# Reviewing a nanobody interface on an HxlR-type helix-turn-helix protein

The surface covered by the starting nanobody was mostly helical, mixing small and hydrophobic side chains with exposed aspartates and a rim of loop and strand. It belonged to an HTH hxlR-type domain-containing protein from Alphaproteobacteria.

Target: MKDATPTTRPWADPVTGQCPVADTLRILGGKHGPKILHCLTAGERHFLELQREMEGVSRKVLRAQLKDFEESGMVARTPKGDARQRVGYSLTRKGAALGDILGQLYDWQQTFG

Starting nanobody: QVQLVETGGGLVQAGGSLRLSCAASGSNVEYLALGWFRQAPGKEREFVATISSILLTTYYADSVKGRFTISRDNGKNMVYLQMHSLKPEDTAIYYCAALGAWILRRVEGVDYWGQGTQVTVSS

The predicted pose of the binder on its target:
Amino acid sequence: MKDATPTTRPWADPVTGQCPVADTLRILGGKHGPKILHCLTAGERHFLELQREMEGVSRKVLRAQLKDFEESGMVARTPKGDARQRVGYSLTRKGAALGDILGQLYDWQQTFG
Amino acid sequence: QVQLVETGGGLVQAGGSLRLSCAASGSNVEYLALGWFRQAPGKEREFVATISSILLTTYYADSVKGRFTISRDNGKNMVYLQMHSLKPEDTAIYYCAALGAWILRRVEGVDYWGQGTQVTVSS
Repeated sequence: MKDATPTTRPWADPVTGQCPVADTLRILGGKHGPKILHCLTAGERHFLELQREMEGVSRKVLRAQLKDFEESGMVARTPKGDARQRVGYSLTRKGAALGDILGQLYDWQQTFG
Repeated sequence: QVQLVETGGGLVQAGGSLRLSCAASGSNVEYLALGWFRQAPGKEREFVATISSILLTTYYADSVKGRFTISRDNGKNMVYLQMHSLKPEDTAIYYCAALGAWILRRVEGVDYWGQGTQVTVSS
């Protein structure tokens, strides 16, 4: 049992040694990550629909960011089973909650920036 | 496609209370912020209150803080505006709105509008 005098204020998860806030910001990356999440608040999108909404993004960059979001649980990938074998991308509840946090960040910037 | 239907408007004396309700239906409603805007005669539509989809963060116009309370029931896809201490300047058509994730305080952020419900506050 630890004594009554705390000696640190942890910045990182004590088990992993990683800061979860920093990890989340890394996953969001540059300008493309937030834009993808914004597009998906309007509903499920196929890959080419996302690319059209994100003018100037290469397919390689978009694919990599979507993979990172899928692996981190922000985005769900749903094969459609149609003849074209298209895949839908949608927000998970975790991704939608992050979207709410980004809305607070947007409001903070509009208020103080 | 999202549809929004408002109820609860009416005539009330100054100092009184009303509760507005909005039923939201459609695909992806769970991802959208919901809220209320109002338009007084001869004025532009203005922000009143919004509430975010998952974390339920609330936002209020300065003119209504402390008097109005927004709440949301995601199980029923309902959003409510409880209005207390009503003033004649609160008289307006109140519109339910569904909004994109980030522009939550301005009409430019609204993706879908309801038809509106009249609130009239007499002195």

All structures and binding verdicts here came from computation, not experiment. Numbering is sequential along each chain, not an antibody scheme. Each step made substitutions in the incumbent, the best binder so far, and was judged against it.

## 1. Y31R, L55N and L56V

The binder's Tyr31, in CDR1, touched target Leu91 and Ala96. In CDR2, Leu55 met target Asp100 and Ile101, while Leu56 grazed Asp100. The variant was far less likely to bind, by the model. No reliable pose emerged, and the three substitutions could not be separated.

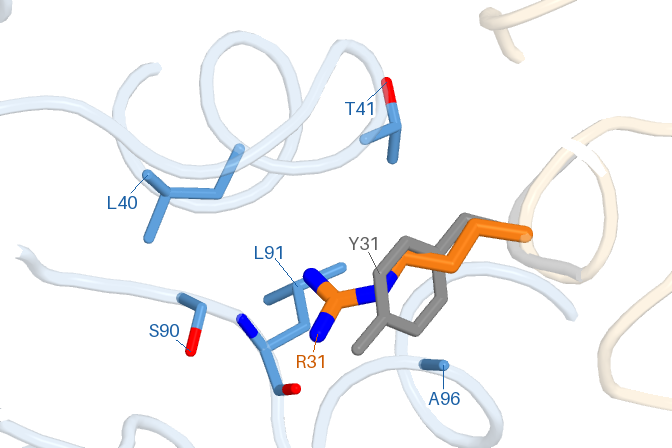
Y31R laid onto the earlier pose near target Leu91 and Ala96, with the old side chain gray, the new orange and the target blue. Only one of the repeated predictions is pictured each time, with dashes for its possible hydrogen bonds; the text goes by what most predictions agree on, which may be fewer bonds.

## 2. W102E

Trp102, in the binder's CDR3, lay against target His38, Leu102, Gly103 and Tyr106 and hydrogen-bonded to the Gly99 backbone. Glutamate underperformed severely in silico, leaving no trustworthy pose. A charged group probably could not replace a broad ring on this largely nonpolar patch.

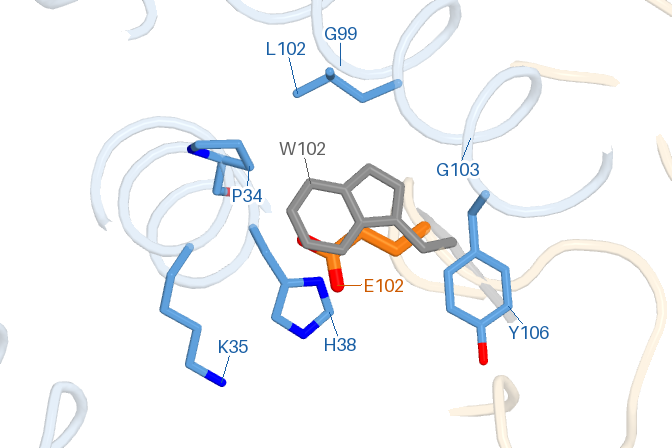
W102E beside target His38, Leu102 and Tyr106.

## 3. S53N

The binder's Ser53 hydrogen-bonded to target Asp100. By the model, asparagine made binding much less likely. The complex was too uncertain to interpret, though the amide may have lacked the hydroxyl's bonding geometry.

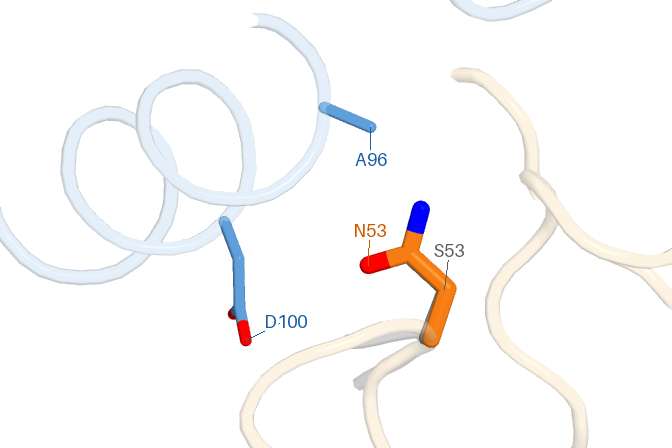
S53N near target Ala96 and Asp100.

## 4. I54R, L55Y and Y59W

In CDR2, Ile54 covered target Arg93, Ala96, Ala97 and Asp100, Leu55 reached Asp100 and Ile101, and Tyr59 rested on Asp107. This combination underperformed heavily in silico and could not be placed with confidence. Three larger side chains may have crowded the helix.

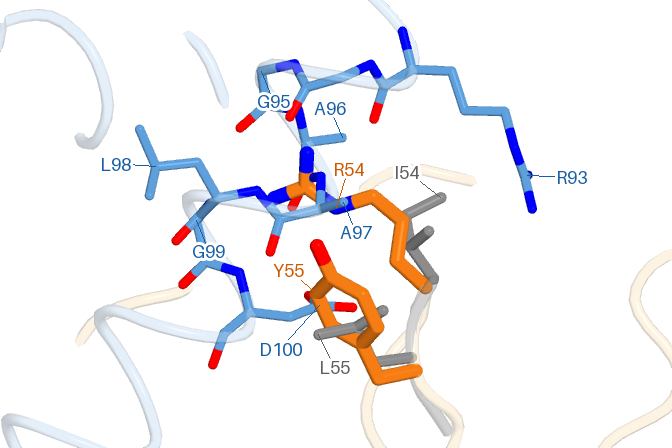
I54R and L55Y laid onto the earlier pose, along target Arg93 to Asp100.

## 5. N28Y

Asn28, in CDR1, hydrogen-bonded to the target's Ala42 backbone and touched Gly43. Tyrosine outperformed it in silico and was carried forward. It packed against Ala42 and Gly43 and bonded to the backbones of Leu40 and Leu91, suggesting that its longer reach helped.

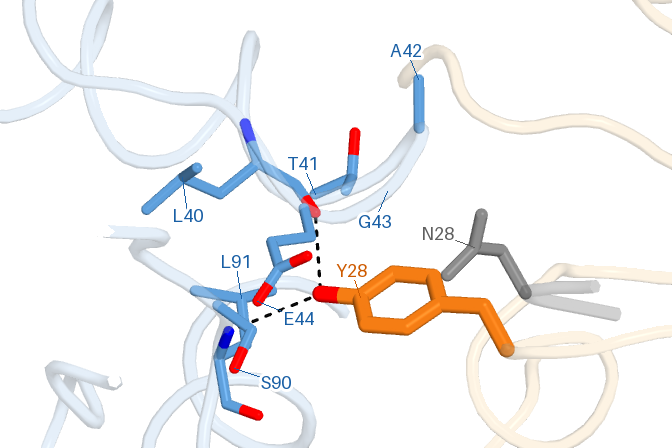
N28Y among target Leu40, Ala42, Gly43 and Leu91.

## 6. S52R

The binder's Ser52 touched and hydrogen-bonded to target Asp100. The arginine variant was less likely to bind, by the model. It gained a salt bridge to target Asp107 and a bond to the Gly103 backbone, but binder positions 52 and 53 both lost side-chain hydrogen bonds to Asp100. Those bonds apparently mattered more.

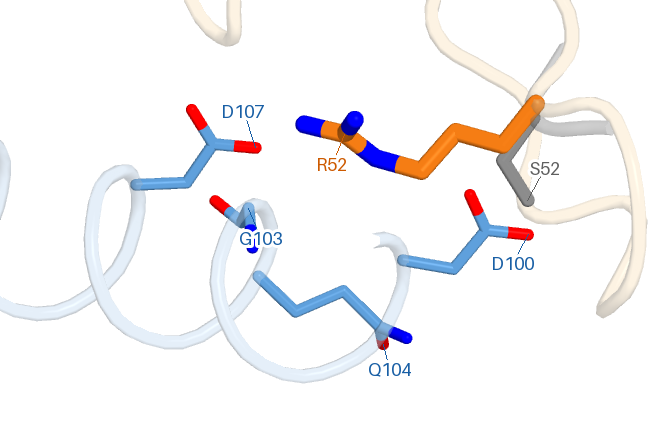
S52R with target Asp100, Gly103 and Asp107.

## 7. Y28F, S52T and I103P

The binder's Tyr28 bonded to target Leu40 and Leu91, Ser52 bonded to Asp100, and Ile103 in CDR3 leaned on Tyr106. In silico, the trio underperformed by a wide margin, with no dependable pose. Hydroxyl loss, added branching or a stiffened loop could each have contributed.

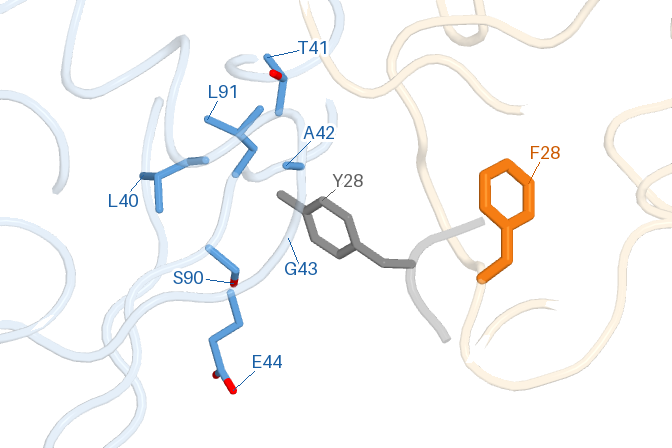
Y28F laid onto the earlier pose near target Leu40 and Leu91.

## 8. G100S, I103V and R106D

In CDR3, the Gly100 backbone bonded to target Thr41, Ile103 touched target Tyr106, and Arg106 brushed target Gln110. The model rated binding far less likely and found no convincing pose. Losing glycine's flexibility or adding an acid near an acidic helix may have hurt.

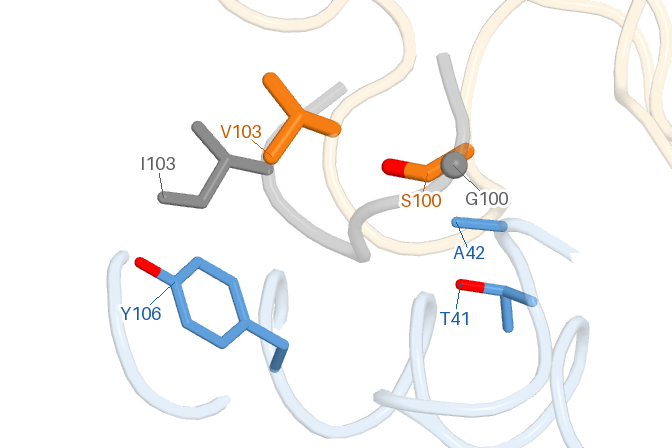
G100S and I103V with target Thr41, Ala42 and Tyr106.

## 9. Y28N, S52T and I103G

These substitutions replaced the binder's contacts with target Leu40 and Leu91 (Tyr28), Asp100 (Ser52) and Tyr106 (Ile103). The result underperformed greatly in silico, its pose unresolved. S52T was shared with step 7, making it a suspect without isolating it.

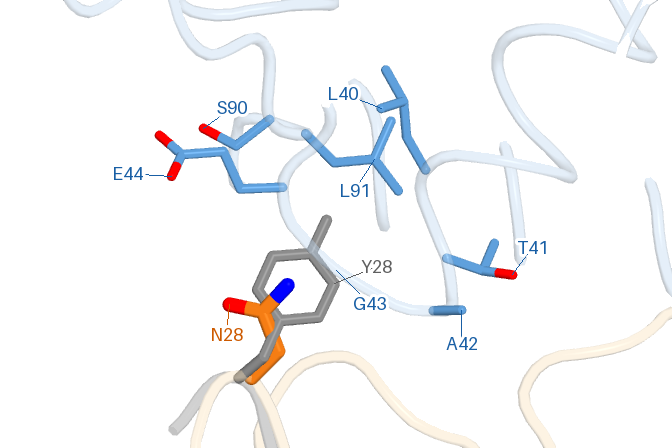
Y28N near target Leu40, Ala42 and Leu91.

## 10. Y31D, S53P and G100E

The binder's Tyr31 lay on target Arg93 and Ala96, Ser53 bonded to Asp100, and Gly100 bonded to Thr41. Binding became much less likely, by the model. Without a credible pose, the effects of two new acids and a proline could not be untangled.

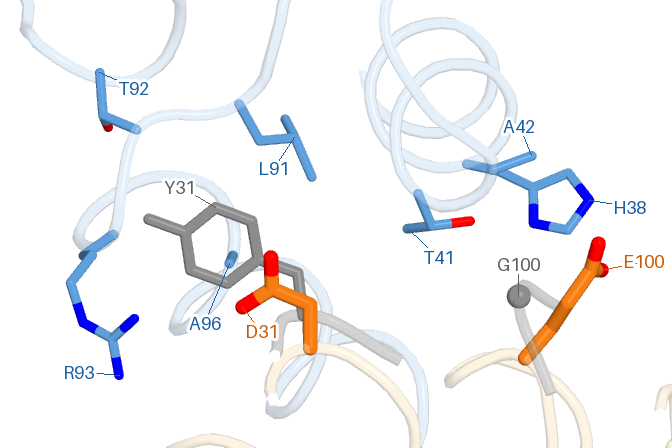
Y31D and G100E with target Thr41, Arg93 and Ala96.

## 11. S52P

The binder's Ser52 still donated its hydrogen bond to target Asp100. Proline underperformed drastically in silico and gave no reliable complex. It removed the hydroxyl and constrained the backbone, either of which could have disrupted CDR2.

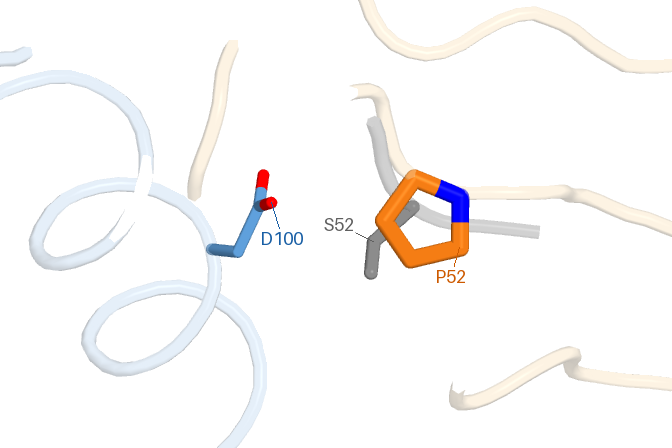
S52P beside target Asp100.

## 12. T57F

Thr57, in CDR2, touched and hydrogen-bonded to target Gln104. With phenylalanine the design was more likely to bind, by the model, and became the incumbent. The ring spread over target Asp100, Ile101 and Gln104, while binder Tyr59 picked up a bond to Gln104. The design probably gained nonpolar burial without leaving that glutamine unpartnered.

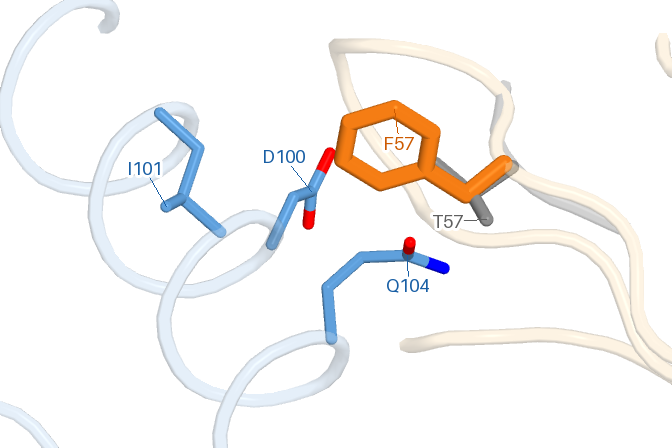
T57F against target Asp100, Ile101 and Gln104.

## 13. Y28H, S53K and A101L

The binder's Tyr28 now only packed on target Gly43, Ser53 bonded to Asp100, and Ala101 in CDR3 skimmed His38. The variant performed about the same in silico and was not kept. His28 touched target Ala42 and Gly43, Lys53 formed a salt bridge with Asp100, and Leu101 reached Leu37, His38 and Thr41. The added contacts brought no net gain, but position 53 evidently could hold a long donor in this setting.

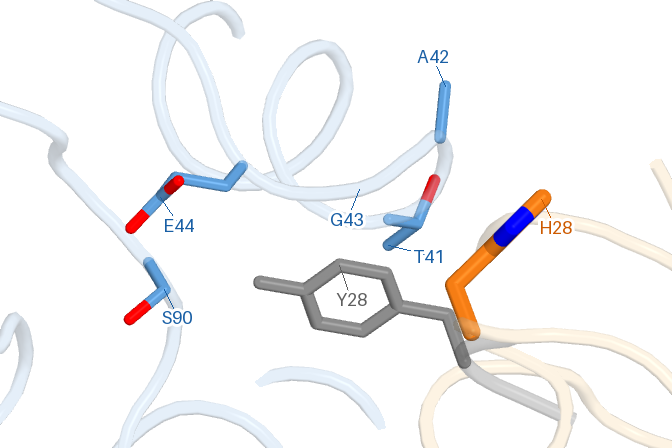
Y28H near target Ala42 and Gly43.

## 14. Y31A

The binder's Tyr31 rested on target Ala96. Alanine underperformed the incumbent in silico. It scarcely reached target Thr41 and Ala96, so the ring had probably supplied useful coverage.

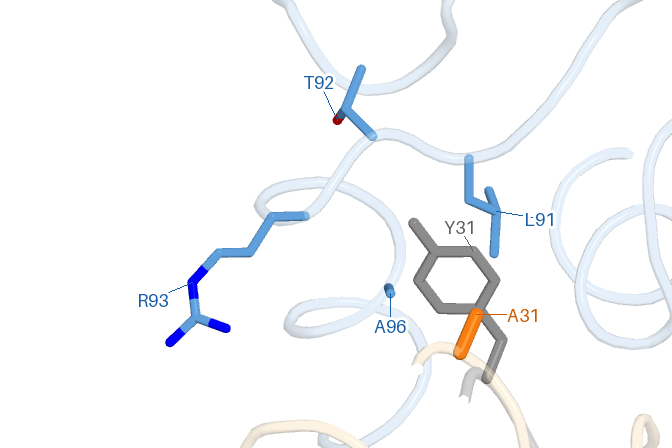
Y31A near target Leu91, Arg93 and Ala96.

## 15. Y28N, I54V and I103G

The binder's Tyr28 touched target Gly43, Ile54 covered Arg93, Ala96 and Ala97, and Ile103 met Tyr106. By the model, this variant was more likely to bind, and all three substitutions were kept. Asn28 and Val54 preserved their predecessors' contacts, while Gly103 almost left Tyr106. Binder Tyr31 gained contact with target Leu91 and a bond to the Arg93 backbone, and Tyr59 bonded to the Gln104 backbone.

The binder may have reseated, though no single substitution could be credited. Y28N and I103G had also appeared in step 9, which deepened suspicion of S52T, although positions 54 and 57 differed too.

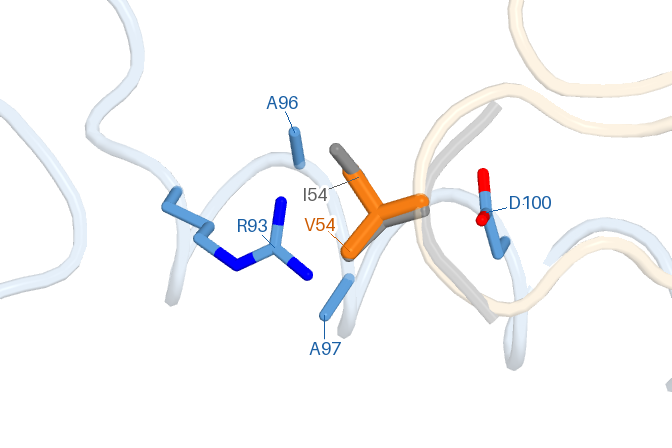
I54V with target Arg93, Ala96, Ala97 and Asp100.

## 16. Y31S

The binder's Tyr31 now spanned target Leu91, Thr92, Arg93 and Ala96, bonding to the Arg93 backbone. Serine made the design less likely to bind, by the model. Like alanine, it only grazed target Thr41 and Ala96, suggesting that a hydroxyl without the ring's reach was insufficient.

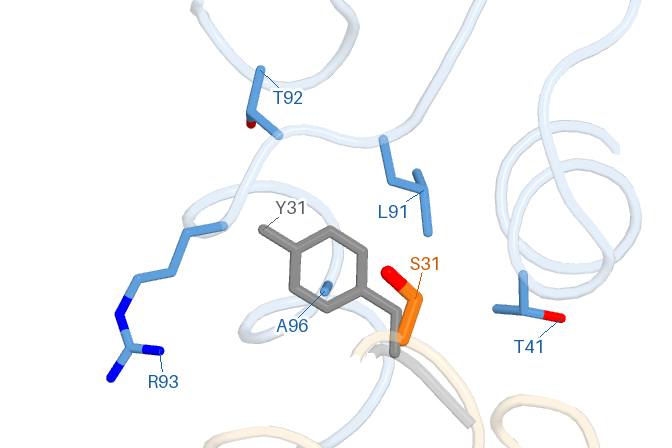
Y31S near target Thr41, Leu91, Arg93 and Ala96.

## 17. Y59R

The binder's Tyr59 bonded to both the side chain and backbone of target Gln104 and lay against Asp107. Arginine underperformed in silico. It formed a salt bridge with Asp107 but lost the backbone bond, and binder Arg105 stopped packing on Asp107. The two arginines may have competed for one carboxylate.

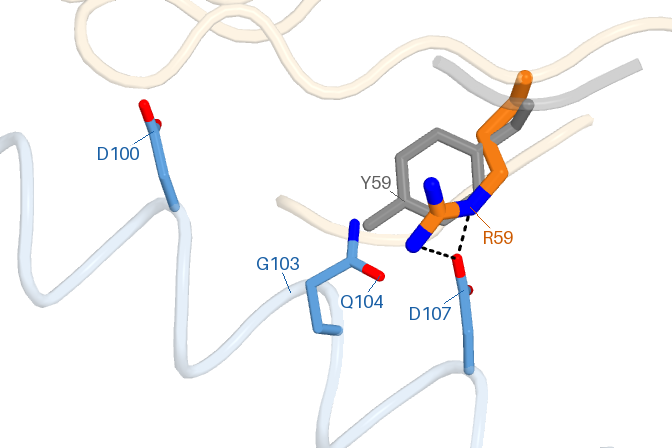
Y59R with target Gln104 and Asp107.

## The resulting design

The best design came from step 15 and differed from the start by I54V, T57F and I103G, position 28 having returned to asparagine. It far outperformed the start in silico, with a confidently predicted interface.

Final nanobody: QVQLVETGGGLVQAGGSLRLSCAASGSNVEYLALGWFRQAPGKEREFVATISSVLLFTYYADSVKGRFTISRDNGKNMVYLQMHSLKPEDTAIYYCAALGAWGLRRVEGVDYWGQGTQVTVSS

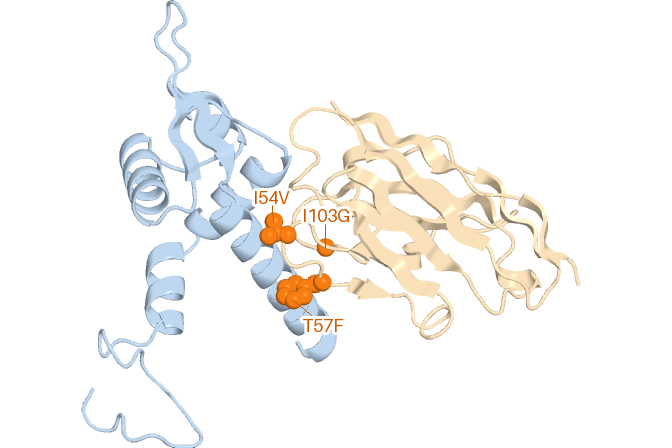
The whole final complex, target pale blue and binder pale orange, with side chains that differ from the start as orange spheres.

## What the target favored

The predictions favored a CDR2 organized around target Asp100, with hydrogen bonds from the side chains of Ser52 and Ser53 and the backbones of positions 54 and 55. Those two positions held aliphatic side chains against the helix around target Ala97.

Aromatic binder residues covered the surrounding surface: Tyr31 over target Leu91 to Ala96, Phe57 over Ile101, Tyr59 at Gln104, and Trp102 among Pro34, His38, Leu102 and Tyr106. Binder Arg105 paired with target Asp107. Position 28 was more permissive, and the best design needed no side chain at 103.

The models argued against shrinking binder Tyr31, making position 102 acidic, placing asparagine at 53 or replacing Ser52. They also disfavored extra arginines at 52 or 59, whose salt bridges to target Asp107 came at the expense of existing hydrogen bonds.